Review of a nanobody interface with a PemK-like, MazF-like toxin

The target was a PemK-like, MazF-like toxin from an alphaproteobacterial type II toxin-antitoxin system: MAADVWRYPYLWHCQHGDGDTEGRKARPVAFVAVLPGKAEGTNLFILAITSPQPGRDRVAVGVPEIERRGAGLDAIPLWIIVDEYNHDILESSAYFEPGARIGAFSPSFHKKVMSAFMATVRAGQSKAIPRAD

The starting binder was a nanobody: QVQLVESGGGLVQAGGSLRLSCAASGFTFSTHRMGWYRQAPGKQRELVAAITSGGSTDYADFVEGRFTISRGNAKNTVYLQMNSLSVEDTAVYYCATLLAVSGYTLEYYWGQGTQVTVSS

Backbone model:
Amino acid sequence: MAADVWRYPYLWHCQHGDGDTEGRKARPVAFVAVLPGKAEGTNLFILAITSPQPGRDRVAVGVPEIERRGAGLDAIPLWIIVDEYNHDILESSAYFEPGARIGAFSPSFHKKVMSAFMATVRAGQSKAIPRAD
Amino acid sequence: QVQLVESGGGLVQAGGSLRLSCAASGFTFSTHRMGWYRQAPGKQRELVAAITSGGSTDYADFVEGRFTISRGNAKNTVYLQMNSLSVEDTAVYYCATLLAVSGYTLEYYWGQGTQVTVSS
Repeated sequence: MAADVWRYPYLWHCQHGDGDTEGRKARPVAFVAVLPGKAEGTNLFILAITSPQPGRDRVAVGVPEIERRGAGLDAIPLWIIVDEYNHDILESSAYFEPGARIGAFSPSFHKKVMSAFMATVRAGQSKAIPRAD
Repeated sequence: QVQLVESGGGLVQAGGSLRLSCAASGFTFSTHRMGWYRQAPGKQRELVAAITSGGSTDYADFVEGRFTISRGNAKNTVYLQMNSLSVEDTAVYYCATLLAVSGYTLEYYWGQGTQVTVSS
């Protein structure tokens, strides 16, 4: 299935550790998972998209040109960070503004991102940042 | 099928009041955040007010205490009480909600809008 790309005030793990509860600015993000039907609502698992090449200590997936164009993203090298995620609840979130949807990644590319993300989870290398406050 | 139907708009003199209603169907209204938005001619849609399922509210700065959002979960209806209206409040008012649809996609659903016109 295709996966949405939105502008979202993503909160980095290091910012959350410094006591920040709000992302500093909206940036492109992608959903790696959307789990409906839970008692608390629809759980969103949100990955950051970034333009600087990530450091060697980070786990990331490069965004191919065809996927950048298809999703409506800027024509620059982009990376999806898969070793951390924001966890949000759709029904109560104030972070998804109208008009902030950028586009979507193809089902095949989403499957690659999901596989990379799941590898970080299995290795104990994925950090969750809760956004339900 | 999701439907949102606004009503209660009209022509009112500056300083006057209107109460907007939005009847919702096709999703579980009581668990979803609902919002009122407005769009004046030639301008982008902007948030006016939002209310969570638990009743917590958020208002745009321009509201300045003049509007009150509320919800009647038994009636699947969200309301906007608008007081001390000025000509700057003239716009089409929409209610909206954000739903997860098919796969990993979110979509805003909008009503048809109701016109509010404030004369001096």

The site centred on a hydrophobic patch formed by the target's Trp6, Phe31, Leu90 and Phe96. The binder's CDR3 covered it and hydrogen-bonded to the target strand at Asp4, while CDR1 met target Glu91 and the framework's Tyr37 and Trp110 rested against target Pro98. Numbering runs sequentially along each chain and follows no antibody scheme. All structures and binding effects were computed, and none was measured.

The first step changed binder Thr31 to Tyr in CDR1, with Thr105 to Tyr and Tyr108 to Phe in CDR3. Our calculations indicated that these replacements strongly disfavored complex formation. Tyr108 had lain against target Trp6, Glu97 and Pro98 and hydrogen-bonded to the Phe96 backbone. Losing its hydroxyl may have mattered, but the variant could not be placed reliably, leaving the cause unclear. The starting design remained the baseline, meaning the best so far.

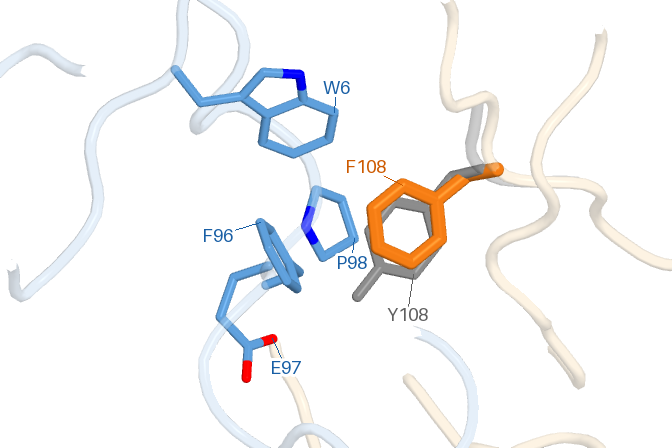
Binder Tyr108 to Phe near target Trp6, Phe96, Glu97 and Pro98, with the old side chain gray, the new one orange and target residues blue. These views use one predicted model apiece and draw its polar contacts as dashes; the discussion ignores those that don't recur across predictions.

Our model suggested that Tyr104 to Phe, in CDR3, had little effect on recognition of the target. Phe kept the contacts with target Met1, Ala3, Ala33, Val34 and His110 and the backbone bond to Asp4, so the hydroxyl appeared dispensable. The baseline kept Tyr.

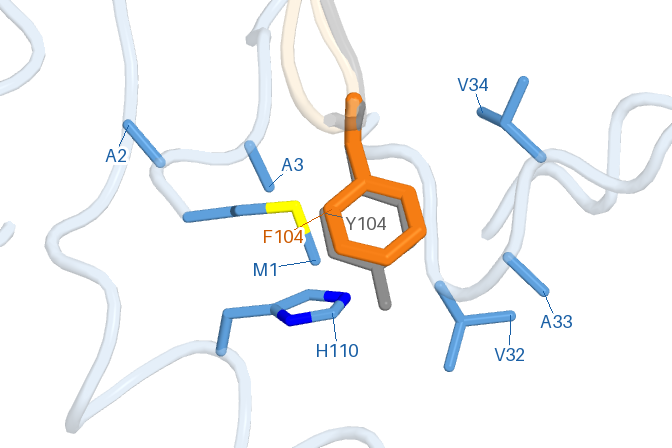
Binder Tyr104 to Phe near target Met1, Ala3, Val34 and His110.

Applied together in CDR3, Gly103 to Val, Leu106 to Ile and Tyr108 to Trp were predicted to benefit binding. Where Gly had only grazed the target, Val103 made a backbone-to-backbone hydrogen bond with target Val34. Ile106 stayed on the hydrophobic patch, exchanging target Leu44 for Val34. Trp108 lost the bond to target Phe96 but laid its larger ring against that residue, and binder Tyr104 lost touch with target Ala33 and Val34. Beta-branched Val and Ile may have steadied an extended loop, though no replacement was isolated. All three entered the baseline.

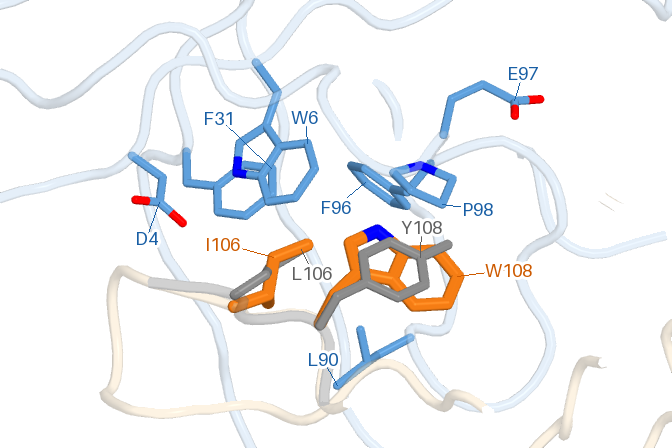
Binder Leu106 to Ile and Tyr108 to Trp near target Trp6, Phe31, Leu90 and Phe96.

The next step changed binder Ile106 to Phe, and predicted affinity worsened. The ring still reached the patch but lost target Val34, and the backbone bonds from binder positions 103, 104 and 106 disappeared. Its bulk probably pushed CDR3 away from the target strands. Ile stayed.

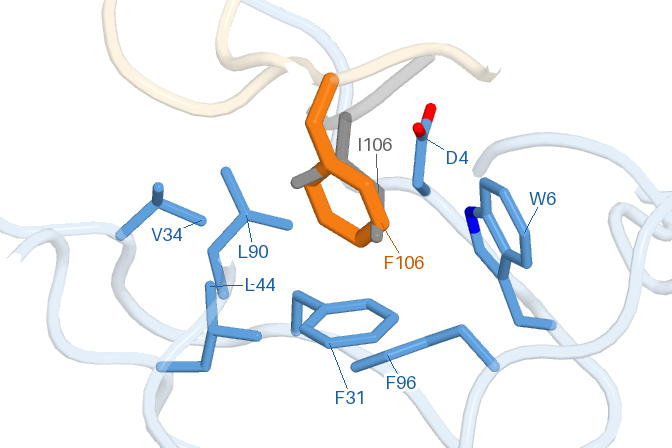
Binder Ile106 to Phe near target Asp4, Trp6, Phe31 and Val34.

Our calculations indicated that combining Arg33 to Lys in CDR1 with Tyr104 to Pro and Ile106 to Leu in CDR3 strongly disfavored complex formation. No dependable bound structure emerged. Proline was a plausible cause, since it lacks an amide hydrogen and Tyr104 had paired with target Asp4 through its backbone, but the other replacements could have contributed. The baseline was unchanged.

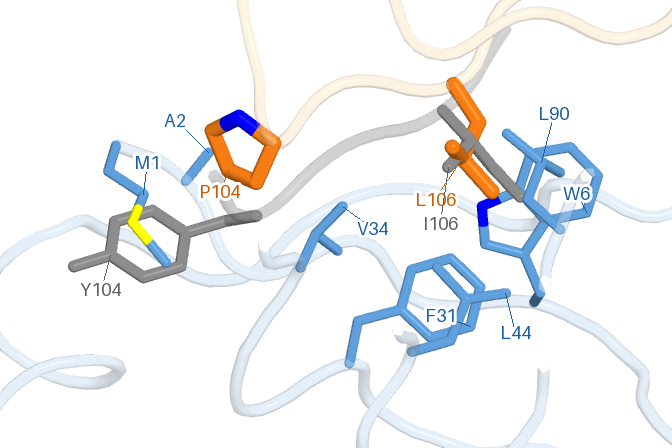
Binder Ile106 to Leu and Tyr104 to Pro near target Met1, Trp6, Phe31 and Val34.

Our model suggested that His32 to Asn, in CDR1, left recognition about the same. Either side chain leaned on target Glu91, so the contact did not seem to need a ring. His was retained.

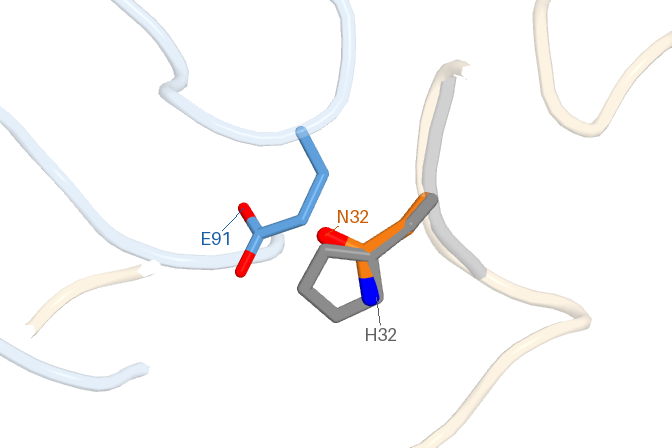
Binder His32 to Asn beside target Glu91.

Applied to the binder, Thr31 to Asn, Arg33 to Lys and Leu98 to Val were predicted to be highly detrimental to binding. Asn31, like Thr, only brushed target Glu91. Lys33 bonded to the target's Ser93 backbone but gave up Arg's backbone pairing with Glu91 and its contacts with Ser92 and Ala94. In CDR3, the shorter Val98 no longer reached target Phe96, and Ile106 lost target Val34. The damage could have arisen in either loop, and nothing was kept.

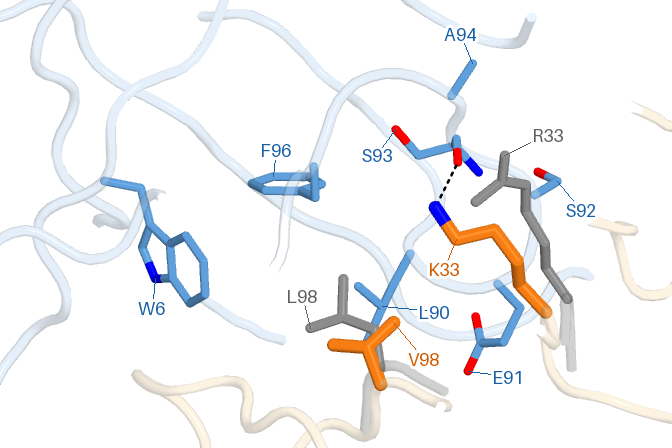
Binder Arg33 to Lys and Leu98 to Val near target Leu90, Glu91, Ser93 and Phe96.

Binder Trp108 to Ile followed, and predicted affinity fell sharply. The indole had spanned target Trp6, Phe96, Glu97 and Pro98, whereas the variant had no trustworthy placement. A compact aliphatic group presumably could not replace a broad ring against this aromatic and proline surface. Trp stayed.

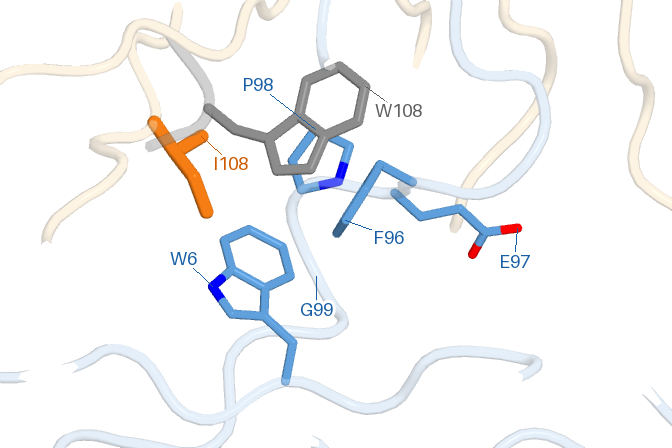
Binder Trp108 to Ile near target Trp6, Phe96, Glu97 and Pro98.

Our calculations indicated that Thr31 to Arg, in CDR1, favored complex formation. Thr had scarcely met target Glu91, while Arg lay against it and hydrogen-bonded to the backbone of target Lys38. Its length probably brought a donor within reach of that loop, and its positive charge may have suited the nearby glutamate. Arg31 joined the baseline.

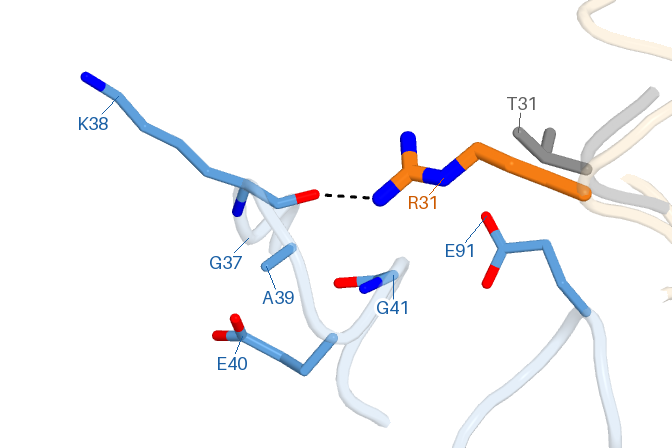
Binder Thr31 to Arg near target Lys38, Ala39, Glu40 and Glu91.

Our model suggested that changing binder Arg31 to Ile, Thr105 to Val and Trp108 to Phe hindered recognition. Ile31 still touched target Glu91, but its nonpolar side chain could not bond to Lys38. Val105 and Phe108 kept their predecessors' partners, and binder Tyr104 regained target Ala33. The missing bond was the most visible loss, although the smaller ring or the loss of Thr's hydroxyl might also have counted. The baseline held.

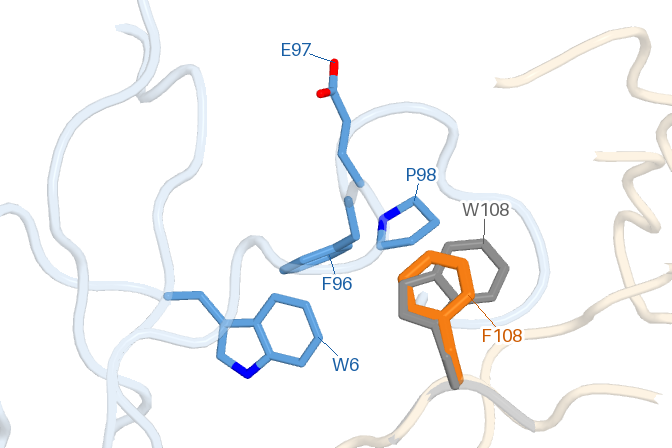
Binder Trp108 to Phe near target Trp6, Phe96, Glu97 and Pro98.

Applied alone in CDR3, Thr105 to Ser was predicted to be beneficial for binding. Thr had simply rested against target Asp4, whereas Ser hydrogen-bonded to it. Removing the methyl group may have freed the hydroxyl to turn toward the aspartate. Ser105 was carried forward.

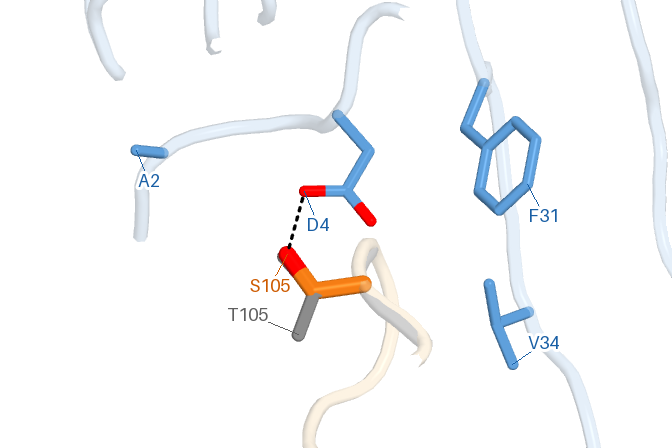
Binder Thr105 to Ser near target Ala2, Asp4, Phe31 and Val34.

With Leu98 to Ile, Tyr104 to Phe and Ile106 to Pro, all in CDR3, predicted affinity worsened greatly. Pro106 kept only target Phe31 and Leu90, Phe104 kept only target Met1, and the loop's backbone bonds to Asp4 and Val34 vanished. A new contact from Ile98 to target Trp6 and a bond from Trp108 to the target's Glu97 backbone did not compensate. Proline, which cannot donate a backbone hydrogen bond, was the likeliest cause, since Phe104 alone had been neutral earlier. None was adopted.

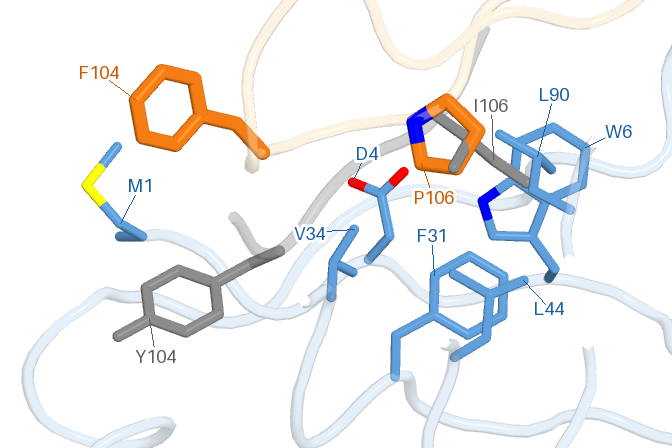
Binder Ile106 to Pro and Tyr104 to Phe near target Met1, Asp4, Phe31 and Leu90.

Our calculations indicated that binder Arg31 to Leu, Ser102 to Trp and Tyr104 to Phe together strongly disfavored complex formation. Leu31 touched target Glu91 but lost the Lys38 bond. In CDR3, Ser102 had skimmed target Met1 and Val34, while Trp found no lasting partner. Phe104 added target Val32 and Ala33, yet binder Val103 and Ile106 both lost their hold on Val34. The bulky Trp may have displaced the loop, compounding the loss in CDR1. The baseline stood.

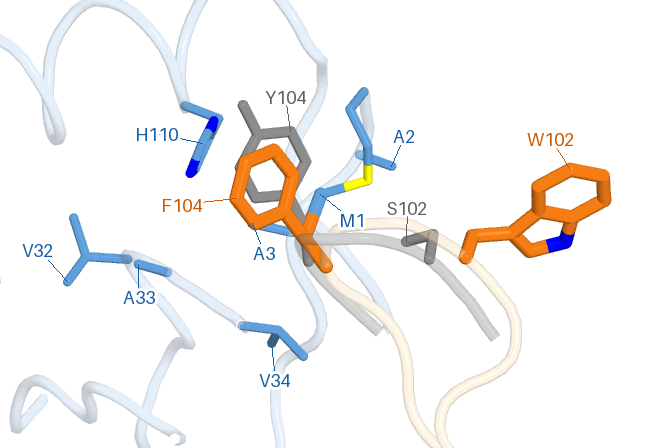
Binder Tyr104 to Phe and Ser102 to Trp near target Met1, Ala33, Val34 and His110.

Binder Tyr104 to Phe was then tried alone on the current baseline, and our model again suggested little effect on recognition. Contacts with target Met1, Ala3 and His110 persisted, as did the Asp4 bond. This implied that the losses in the preceding two steps came mainly from the accompanying replacements. Tyr remained.

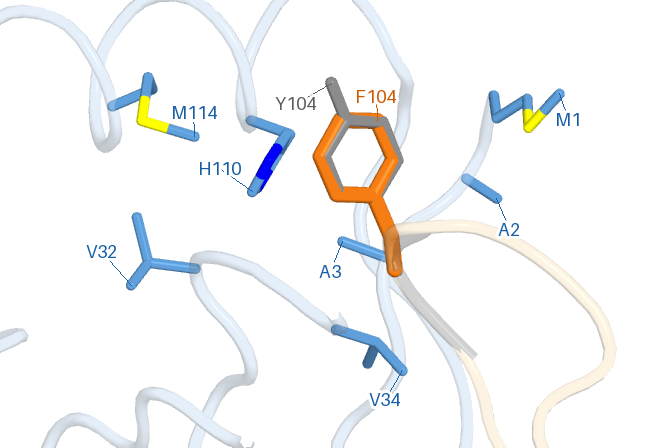
Binder Tyr104 to Phe near target Met1, Ala3, His110 and Met114.

Applied to CDR2, Thr52 to Phe was predicted to be detrimental to binding. Thr had made no consistent contact. Phe reached target Ser92, but binder Arg33 lost its backbone bond to target Glu91 and its contact with Ala94. The ring apparently crowded out more useful interactions, and it was not kept.

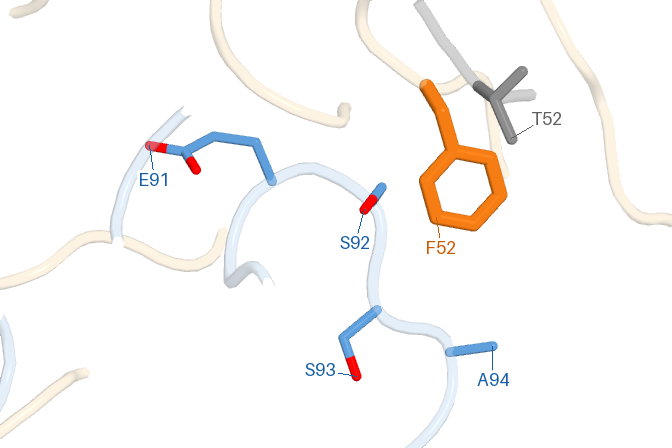
Binder Thr52 to Phe near target Glu91, Ser92, Ser93 and Ala94.

On changing binder Ile106 to Arg, predicted affinity dropped steeply. The variant gave no credible bound arrangement. Ile had sat among target Trp6, Phe31, Val34, Leu90 and Phe96, where a long, charged side chain would probably be costly to bury. Ile was retained.

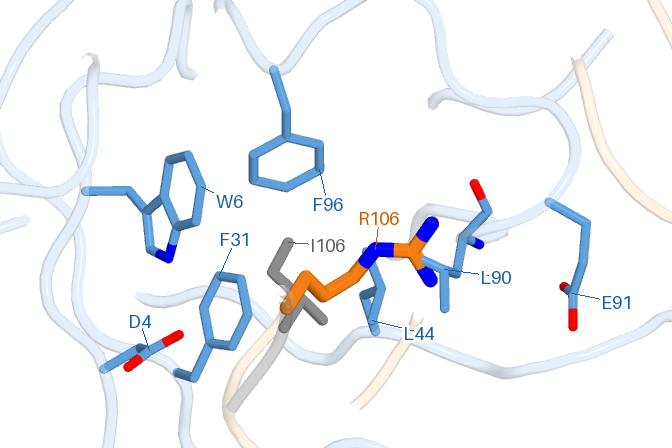
Binder Ile106 to Arg, laid onto the earlier design's pose, near target Asp4, Trp6, Phe31, Leu90 and Phe96.

The best design carried Thr31 to Arg, Gly103 to Val, Thr105 to Ser, Leu106 to Ile and Tyr108 to Trp. It had a confidently modelled interface and was predicted to bind far better than the start. Its sequence was: QVQLVESGGGLVQAGGSLRLSCAASGFTFSRHRMGWYRQAPGKQRELVAAITSGGSTDYADFVEGRFTISRGNAKNTVYLQMNSLSVEDTAVYYCATLLAVSVYSIEWYWGQGTQVTVSS

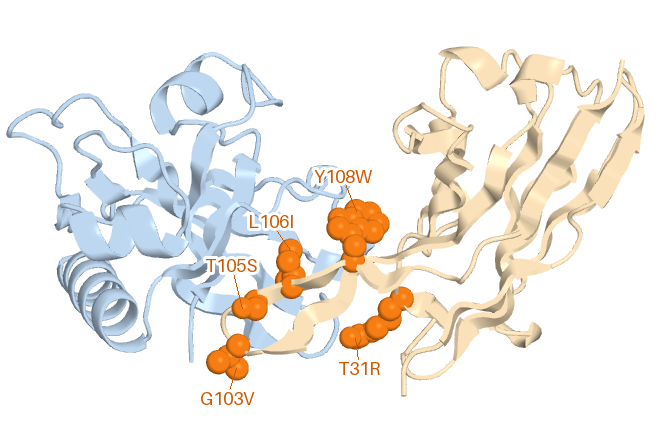
The final complex, with the target pale blue, the binder pale orange and side chains that differ from the start as orange spheres.

Overall, the predictions favored a CDR3 whose backbone, at positions 103, 104 and 106, bonded to target Val34 and Asp4. They favored a medium aliphatic residue at binder position 106, a broad aromatic at 108, Tyr or Phe at 104, and the small hydroxyl side chain of Ser at 105. Val103, Ile106 and Trp108 were gained only as a group. Binder Leu98 completed the cover of the hydrophobic patch, while the contacts of Tyr37 and Trp110 with target Pro98 went untested. In CDR1, the favored arrangement had Arg31 reaching target Lys38 and Arg33 pairing with the Glu91 backbone. The predictions argued against Phe or Arg at binder position 106, Ile at 108 and Phe at 52. On the weaker evidence of combined replacements, they also argued against Pro at 104 or 106, Trp at 102, Lys at 33 and nonpolar residues at 31.